This target is the DnaB-like N-terminal domain of a DNA helicase from Mycoplasmatota. DnaB helicases unwind DNA during replication.

Target sequence: MAKVLPYHREAEQSVLGIIFLDPKEIVSVIDQLNQEDFFEQGHGLIFSAMKDLFQENLKIDYASVAARLEQTQNLERAGGKKYLFQLA

The binder is a minibinder of 89 residues, and the first current lead was this starting design: MSILNRFNKKDIKKLVARFEKAIENDDKEVMEELLDIVIEILRSALERGGDDDEHEYRDLFKLLVLIYKRLAKENKKEEKKKKKKKKKQ

The site is mostly helical. Its greasy center includes the target's A11, V15, I18, I19, L21 and V29. Y7 and H8 lie toward one end, L33, F38 and F39 toward the other, and charged residues such as E10, E12, K24, E25 and D37 are spread among them. The binder met this surface with helices 2 and 3, while helix 1 made no listed contact. The structures and the binding outcomes below all came from a structure prediction model; none was measured in a laboratory.

## Candidate 1: L35Y + K62H

This pair of mutations was predicted to be deleterious. In the current lead, L35 on helix 2 packed against the target's Y7 and A11, and K62 on helix 3 lay against S28. The model found no reliable placement for either new side chain, so the contacts cannot say which mutation did the harm, or how.

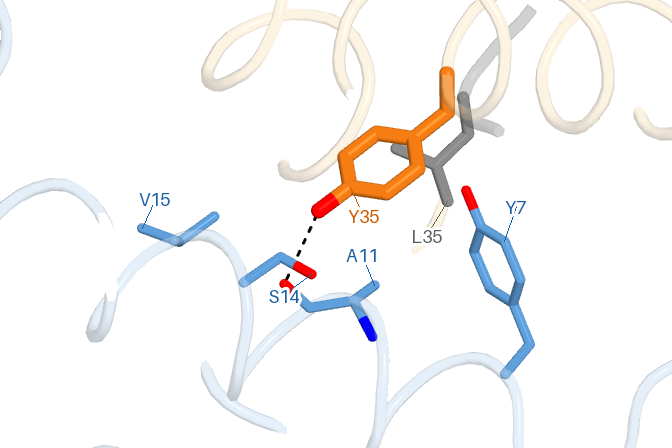
Close-up of L35Y, with the old side chain in gray, the new one in orange and the target's Y7, A11, S14 and V15 in blue. Here and below, any dashes link polar atoms that lie close in one sampled model; the description keeps to bonds found in a majority of the models.

## Candidate 2: R58S + A72R

Together these helix 3 mutations were predicted to be beneficial, and the pair became the current lead. R58 had only grazed the target's E25 and S28, whereas S58 hydrogen-bonded to both. A72 had made slight contact with H8 and D37; R72 packed against F39. A likely reason is that the longer side chain at 72 could reach a surface that alanine could not. The two effects were not separated.

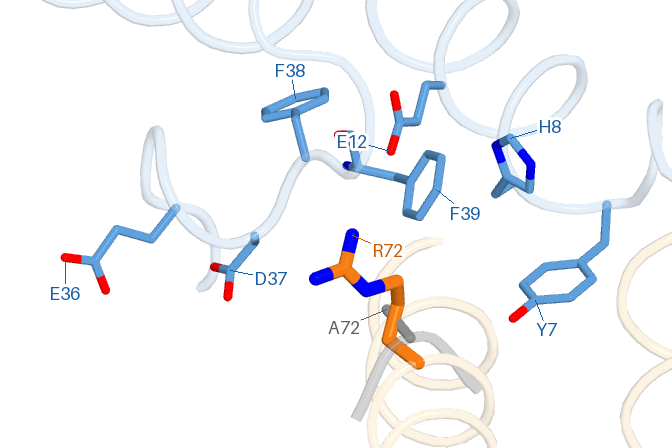
Close-up of A72R with the target's Y7, H8, E12, E36, D37, F38 and F39.

## Candidate 3: L71I + K80A

This was a better predicted binder, and both mutations were carried forward. Position 71, on helix 3, touched the target's Y7 only lightly before and after. Position 80 had no steady contact in either form. Elsewhere, L46 gained packing on D22 and R72 on H8, but nothing in the contacts ties these shifts to the mutations, so the gain remains unexplained.

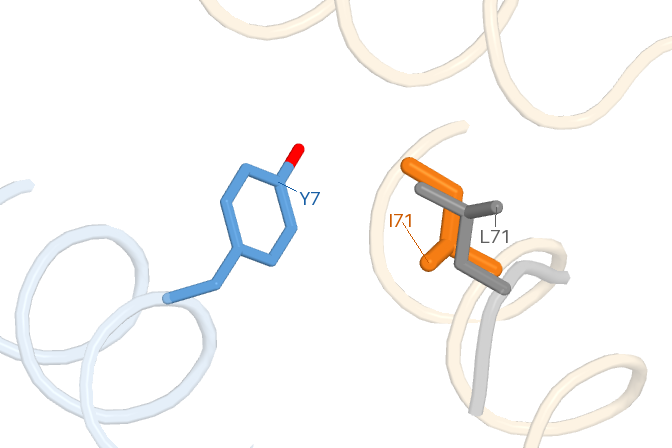
Close-up of L71I with the target's Y7.

## Candidate 4: L42E + F61G + N75E

The triple mutant was a poorer predicted binder, and the current lead stayed in place. F61, on helix 3, had packed against the target's V15, I18, I19, E25 and V29; G61 only brushed I18. E42 still lay against I18, as L42 had, but put a charge beside a greasy residue. E75 hydrogen-bonded to both Y7 and H8, where N75 had reached only H8. The loss of the large aromatic at 61 probably weighed heavily, though the three mutations were not tested apart.

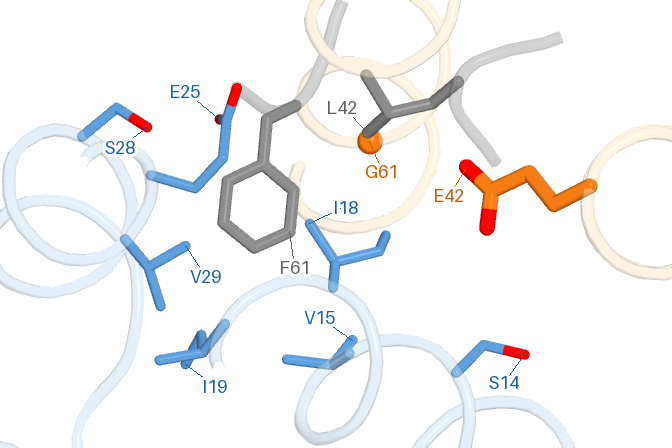
Close-up of F61G and L42E with the target's S14, V15, I18, I19, E25, S28 and V29.

## Candidate 5: I71A

Tested alone, this mutation was predicted to be strongly deleterious, so I71 was kept. The isoleucine had touched the target's Y7 lightly; the alanine touched P6 instead, just as lightly. K69 also lost its packing on D37. The contact changes look small beside so large a drop. The smaller side chain may have left space unfilled, but the contacts do not prove it.

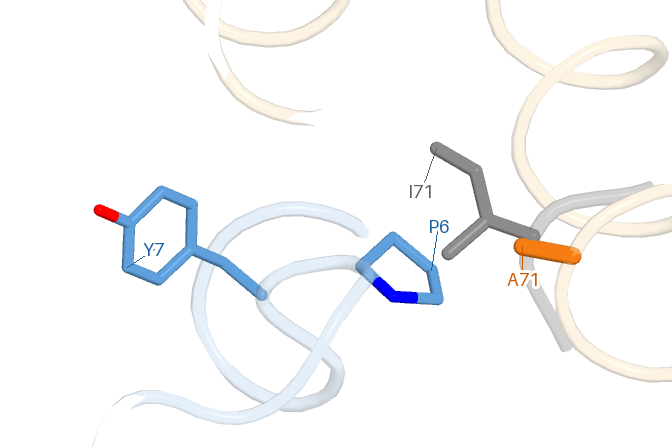
Close-up of I71A with the target's P6 and Y7.

## Candidate 6: L35Y + L46A + K62L + V65S

This set was predicted to be deleterious and was dropped. Y35 packed on the target's A11 and hydrogen-bonded to its backbone, but no longer packed on Y7. A46 gave up L46's packing on I18 and D22, keeping only a faint touch on L21. L62 moved from S28 to Q32, and S65 still lay against V29 and L33. Less greasy surface at 46 and 65 is a plausible cause, but no single mutation can be blamed.

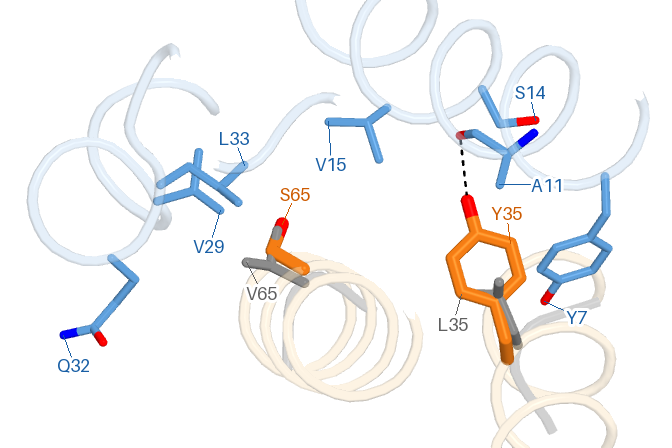
Close-up of L35Y and V65S with the target's Y7, A11, S14, V15, V29, Q32 and L33.

## Candidate 7: I23A

This single mutation was predicted to be neutral, and the current lead was unchanged. Position 23 is on helix 1 and had no steady contact with the target as either isoleucine or alanine. Its distance from the interface probably explains the lack of effect.

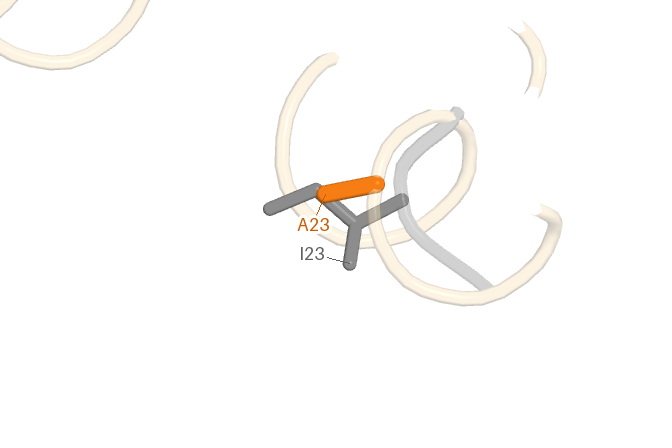
Close-up of I23A, where no target residue is close enough to be drawn.

## Candidate 8: Y57F

Also tested alone, this mutation was predicted to be beneficial, and F57 joined the current lead. Y57, on helix 3, had barely met the target's E25. F57 packed on both I18 and E25. Phenylalanine lacks tyrosine's polar hydroxyl, which probably suits a place beside greasy I18.

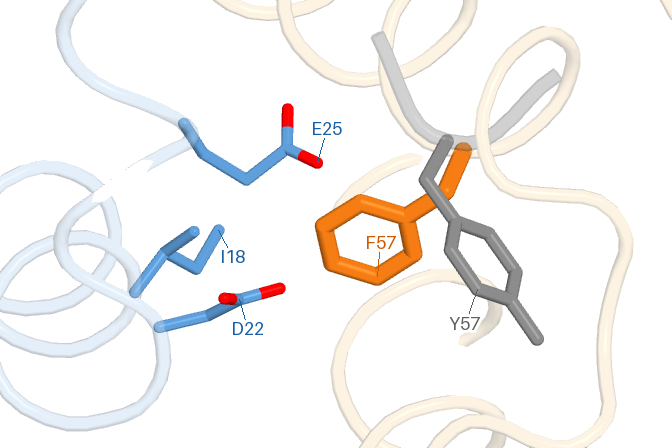
Close-up of Y57F with the target's I18, D22 and E25.

## Candidate 9: K13E + I37T + L46I + N75E

The four mutations made a better predicted binder and were all carried forward. Positions 13 and 37 had no steady target contact before or after. I46 packed on the target's L21 where L46 had packed on I18. E75 hydrogen-bonded to Y7 and H8 and packed on H8, while N75 had bonded only to H8. R43 also gained a salt bridge with E10. The added contacts at 75 may have helped, but the set was not taken apart.

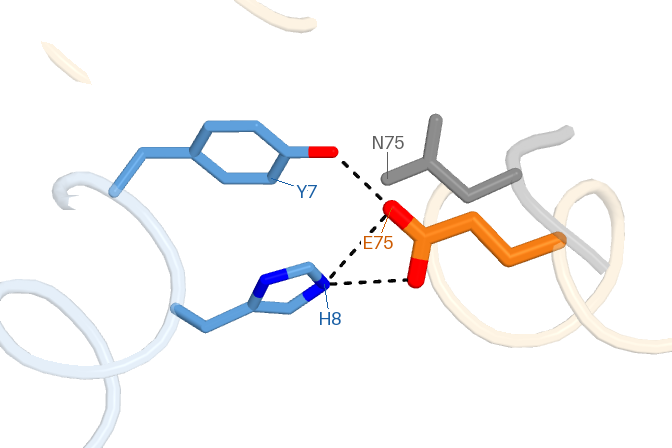
Close-up of N75E with the target's Y7 and H8.

## Candidate 10: K62P + L66I

This pair was predicted to be strongly deleterious, and neither mutation was kept. Both positions are on helix 3. K62 had lightly touched the target's S28, V29 and Q32, and P62 kept only the first two. L66 had packed on Q32, which I66 merely grazed. Proline tends to disrupt helices, so damage to the helix itself is a likely cause.

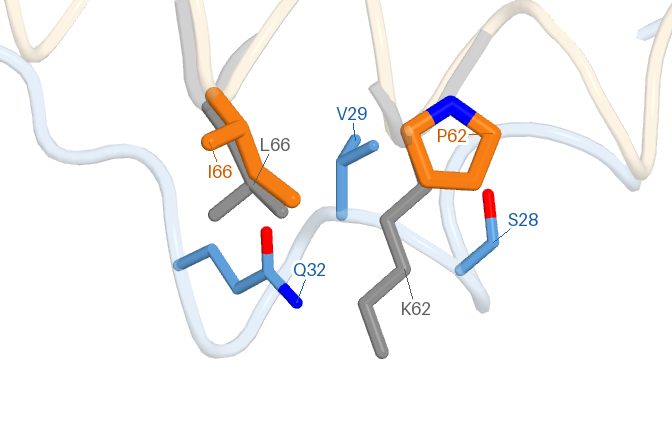
Close-up of K62P and L66I with the target's S28, V29 and Q32.

## Candidate 11: E13K + E32I + D53S

The combination was predicted to be neutral, and the current lead did not change. Positions 13 and 53 lacked steady target contact throughout. At 32, on helix 2, both glutamate and isoleucine packed on the target's Y7. That shared contact fits the flat result.

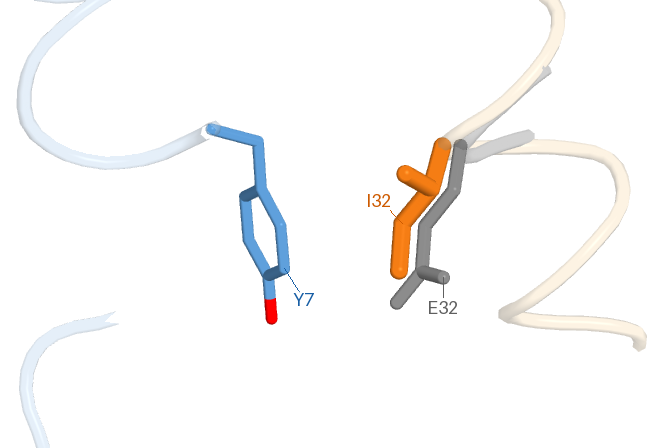
Close-up of E32I with the target's Y7.

## Candidate 12: R18L + E32I + D36L

This was a better predicted binder and became the current lead. Position 18, on helix 1, had no steady contact in either form, and I32 again packed on the target's Y7, as E32 had. D36 had sat near E10, a residue of like charge; L36 packed on L5 and Y7 instead. Swapping a repelled charge for a greasy side chain is the likeliest source of the gain, although D36L was not tested alone.

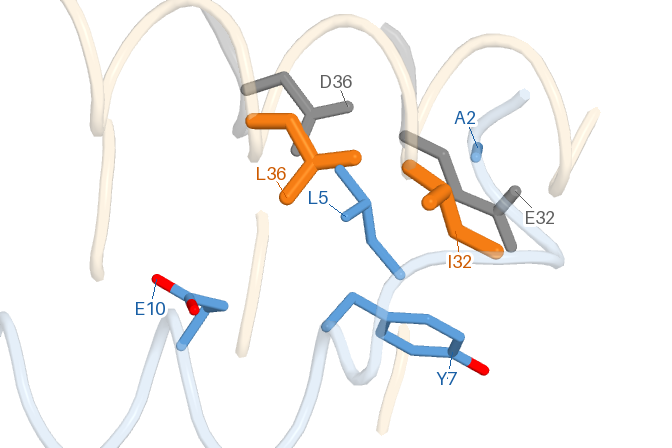
Close-up of D36L and E32I with the target's A2, L5, Y7 and E10.

## Candidate 13: E29P + Y68L

The pair was predicted to be deleterious and was set aside. On helix 3, Y68 had packed on the target's H8, A11 and E12 and hydrogen-bonded to E12. L68 only skimmed A11, E12 and V15, and it cannot make a side-chain hydrogen bond. That loss probably mattered, but P29 also gave up a light touch on A2 and placed a proline in helix 2.

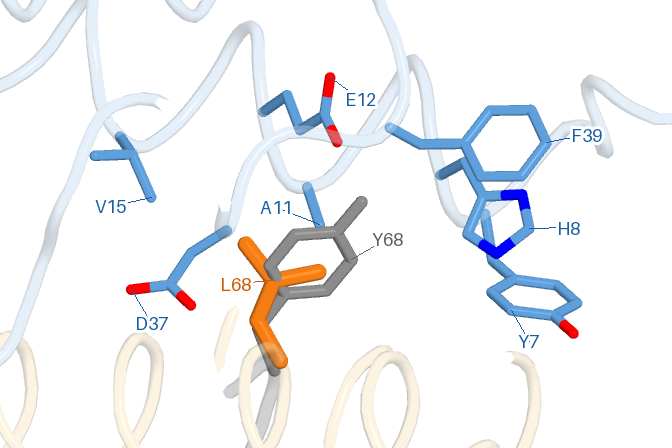
Close-up of Y68L with the target's Y7, H8, A11, E12, V15, D37 and F39.

## Candidate 14: I46V + I71Y

These mutations made a poorer predicted binder, so both isoleucines stayed. V46 still packed on the target's L21. Y71 packed on Y7 more fully than I71 had, yet L35 lost its packing on Y7 and E75 its hydrogen bond there. The bulkier tyrosine may have crowded its neighbors.

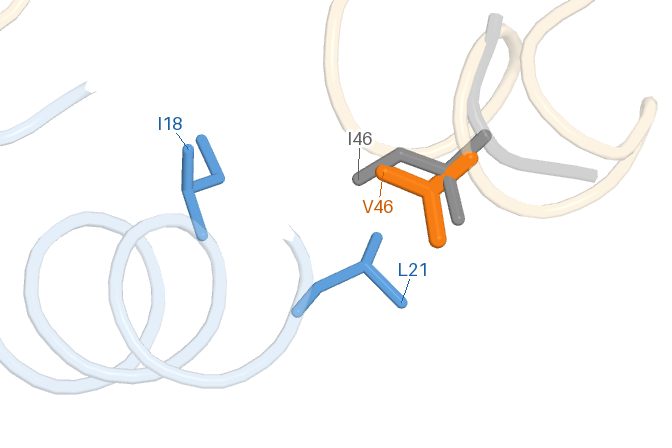
Close-up of I46V with the target's I18 and L21.

## Candidate 15: K28R + I32R + E54Q + E75N

This set was predicted to be deleterious and was not adopted. R28 lost a slight touch on the target's Y7, while R32 still packed there. E54 had formed a salt bridge with K24, despite lying near the like-charged D22; Q54, being uncharged, could not. N75 lost the hydrogen bonds to Y7 and H8. The lost polar contacts are a reasonable explanation, with the shares of 54 and 75 unknown.

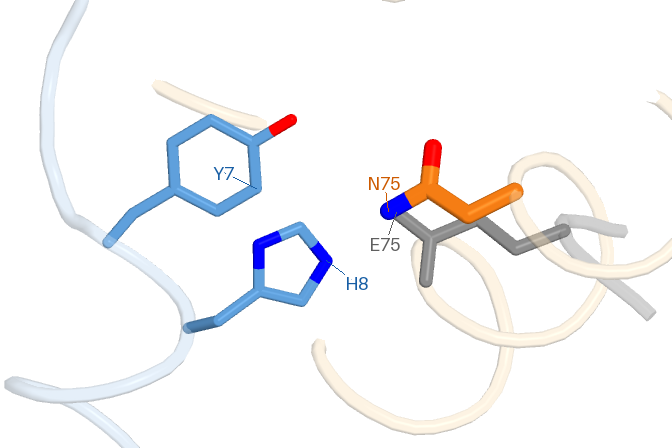
Close-up of E75N with the target's Y7 and H8.

## Candidate 16: F19Y + E29K + G50E + E74V

The four mutations were predicted to be deleterious, and the current lead stood. Positions 19, 50 and 74 had no steady target contact before or after. K29 lost E29's light touch on the target's A2. L36 also lost its packing on L5, and L66 its packing on Q32, but the contacts do not show which mutation was responsible.

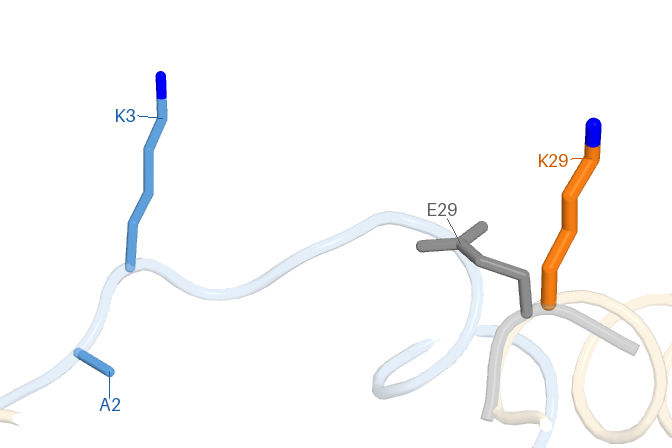
Close-up of E29K with the target's A2 and K3.

## The overall best

The lead set by candidate 12 was the overall best, and was a far better predicted binder than the starting design.

Final sequence: MSILNRFNKKDIEKLVALFEKAIENDDKEVMIELLLTVIEILRSAIERGGDDDEHEFSDLFKLLVLIYKRIRKEEKKEEAKKKKKKKKQ

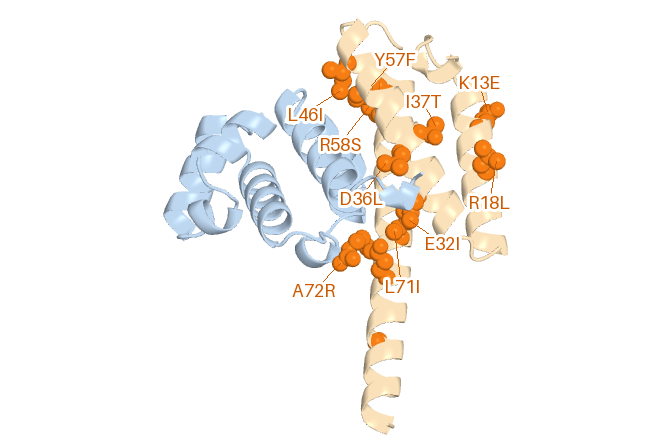
The whole final complex, with the target in pale blue, the binder in pale orange and the side chains that differ from the start as orange spheres.

## What this target wants from a binder

The predictions favor a greasy core on helices 2 and 3. F61 spans the target's V15, I18, I19, E25 and V29, and F57 adds to it beside I18; Y57F is the clearest single gain. L42 and I46 cover I18 and L21, and V65 covers V29 and L33. Polar or much smaller side chains at these positions appeared only in poorer sets.

Around Y7, leucine at 35 and 36 is favored, with tyrosine at 35 appearing only in losing sets. Position 32 tolerated glutamate or isoleucine. Position 71 wants a mid-sized greasy side chain: alanine alone was strongly unfavorable, and tyrosine came with a loss.

The rim suits polar partners. E75 meets Y7 and H8, Y68 meets E12, E54 pairs with K24, R43 with E10, and K69 with D37. S58 bonds to E25, while R72 reaches F39 and the backbone of D37.

It seems wise to avoid proline within the helices, and acidic side chains facing E10. Most of these lessons come from combined mutations, so they remain leanings rather than rules.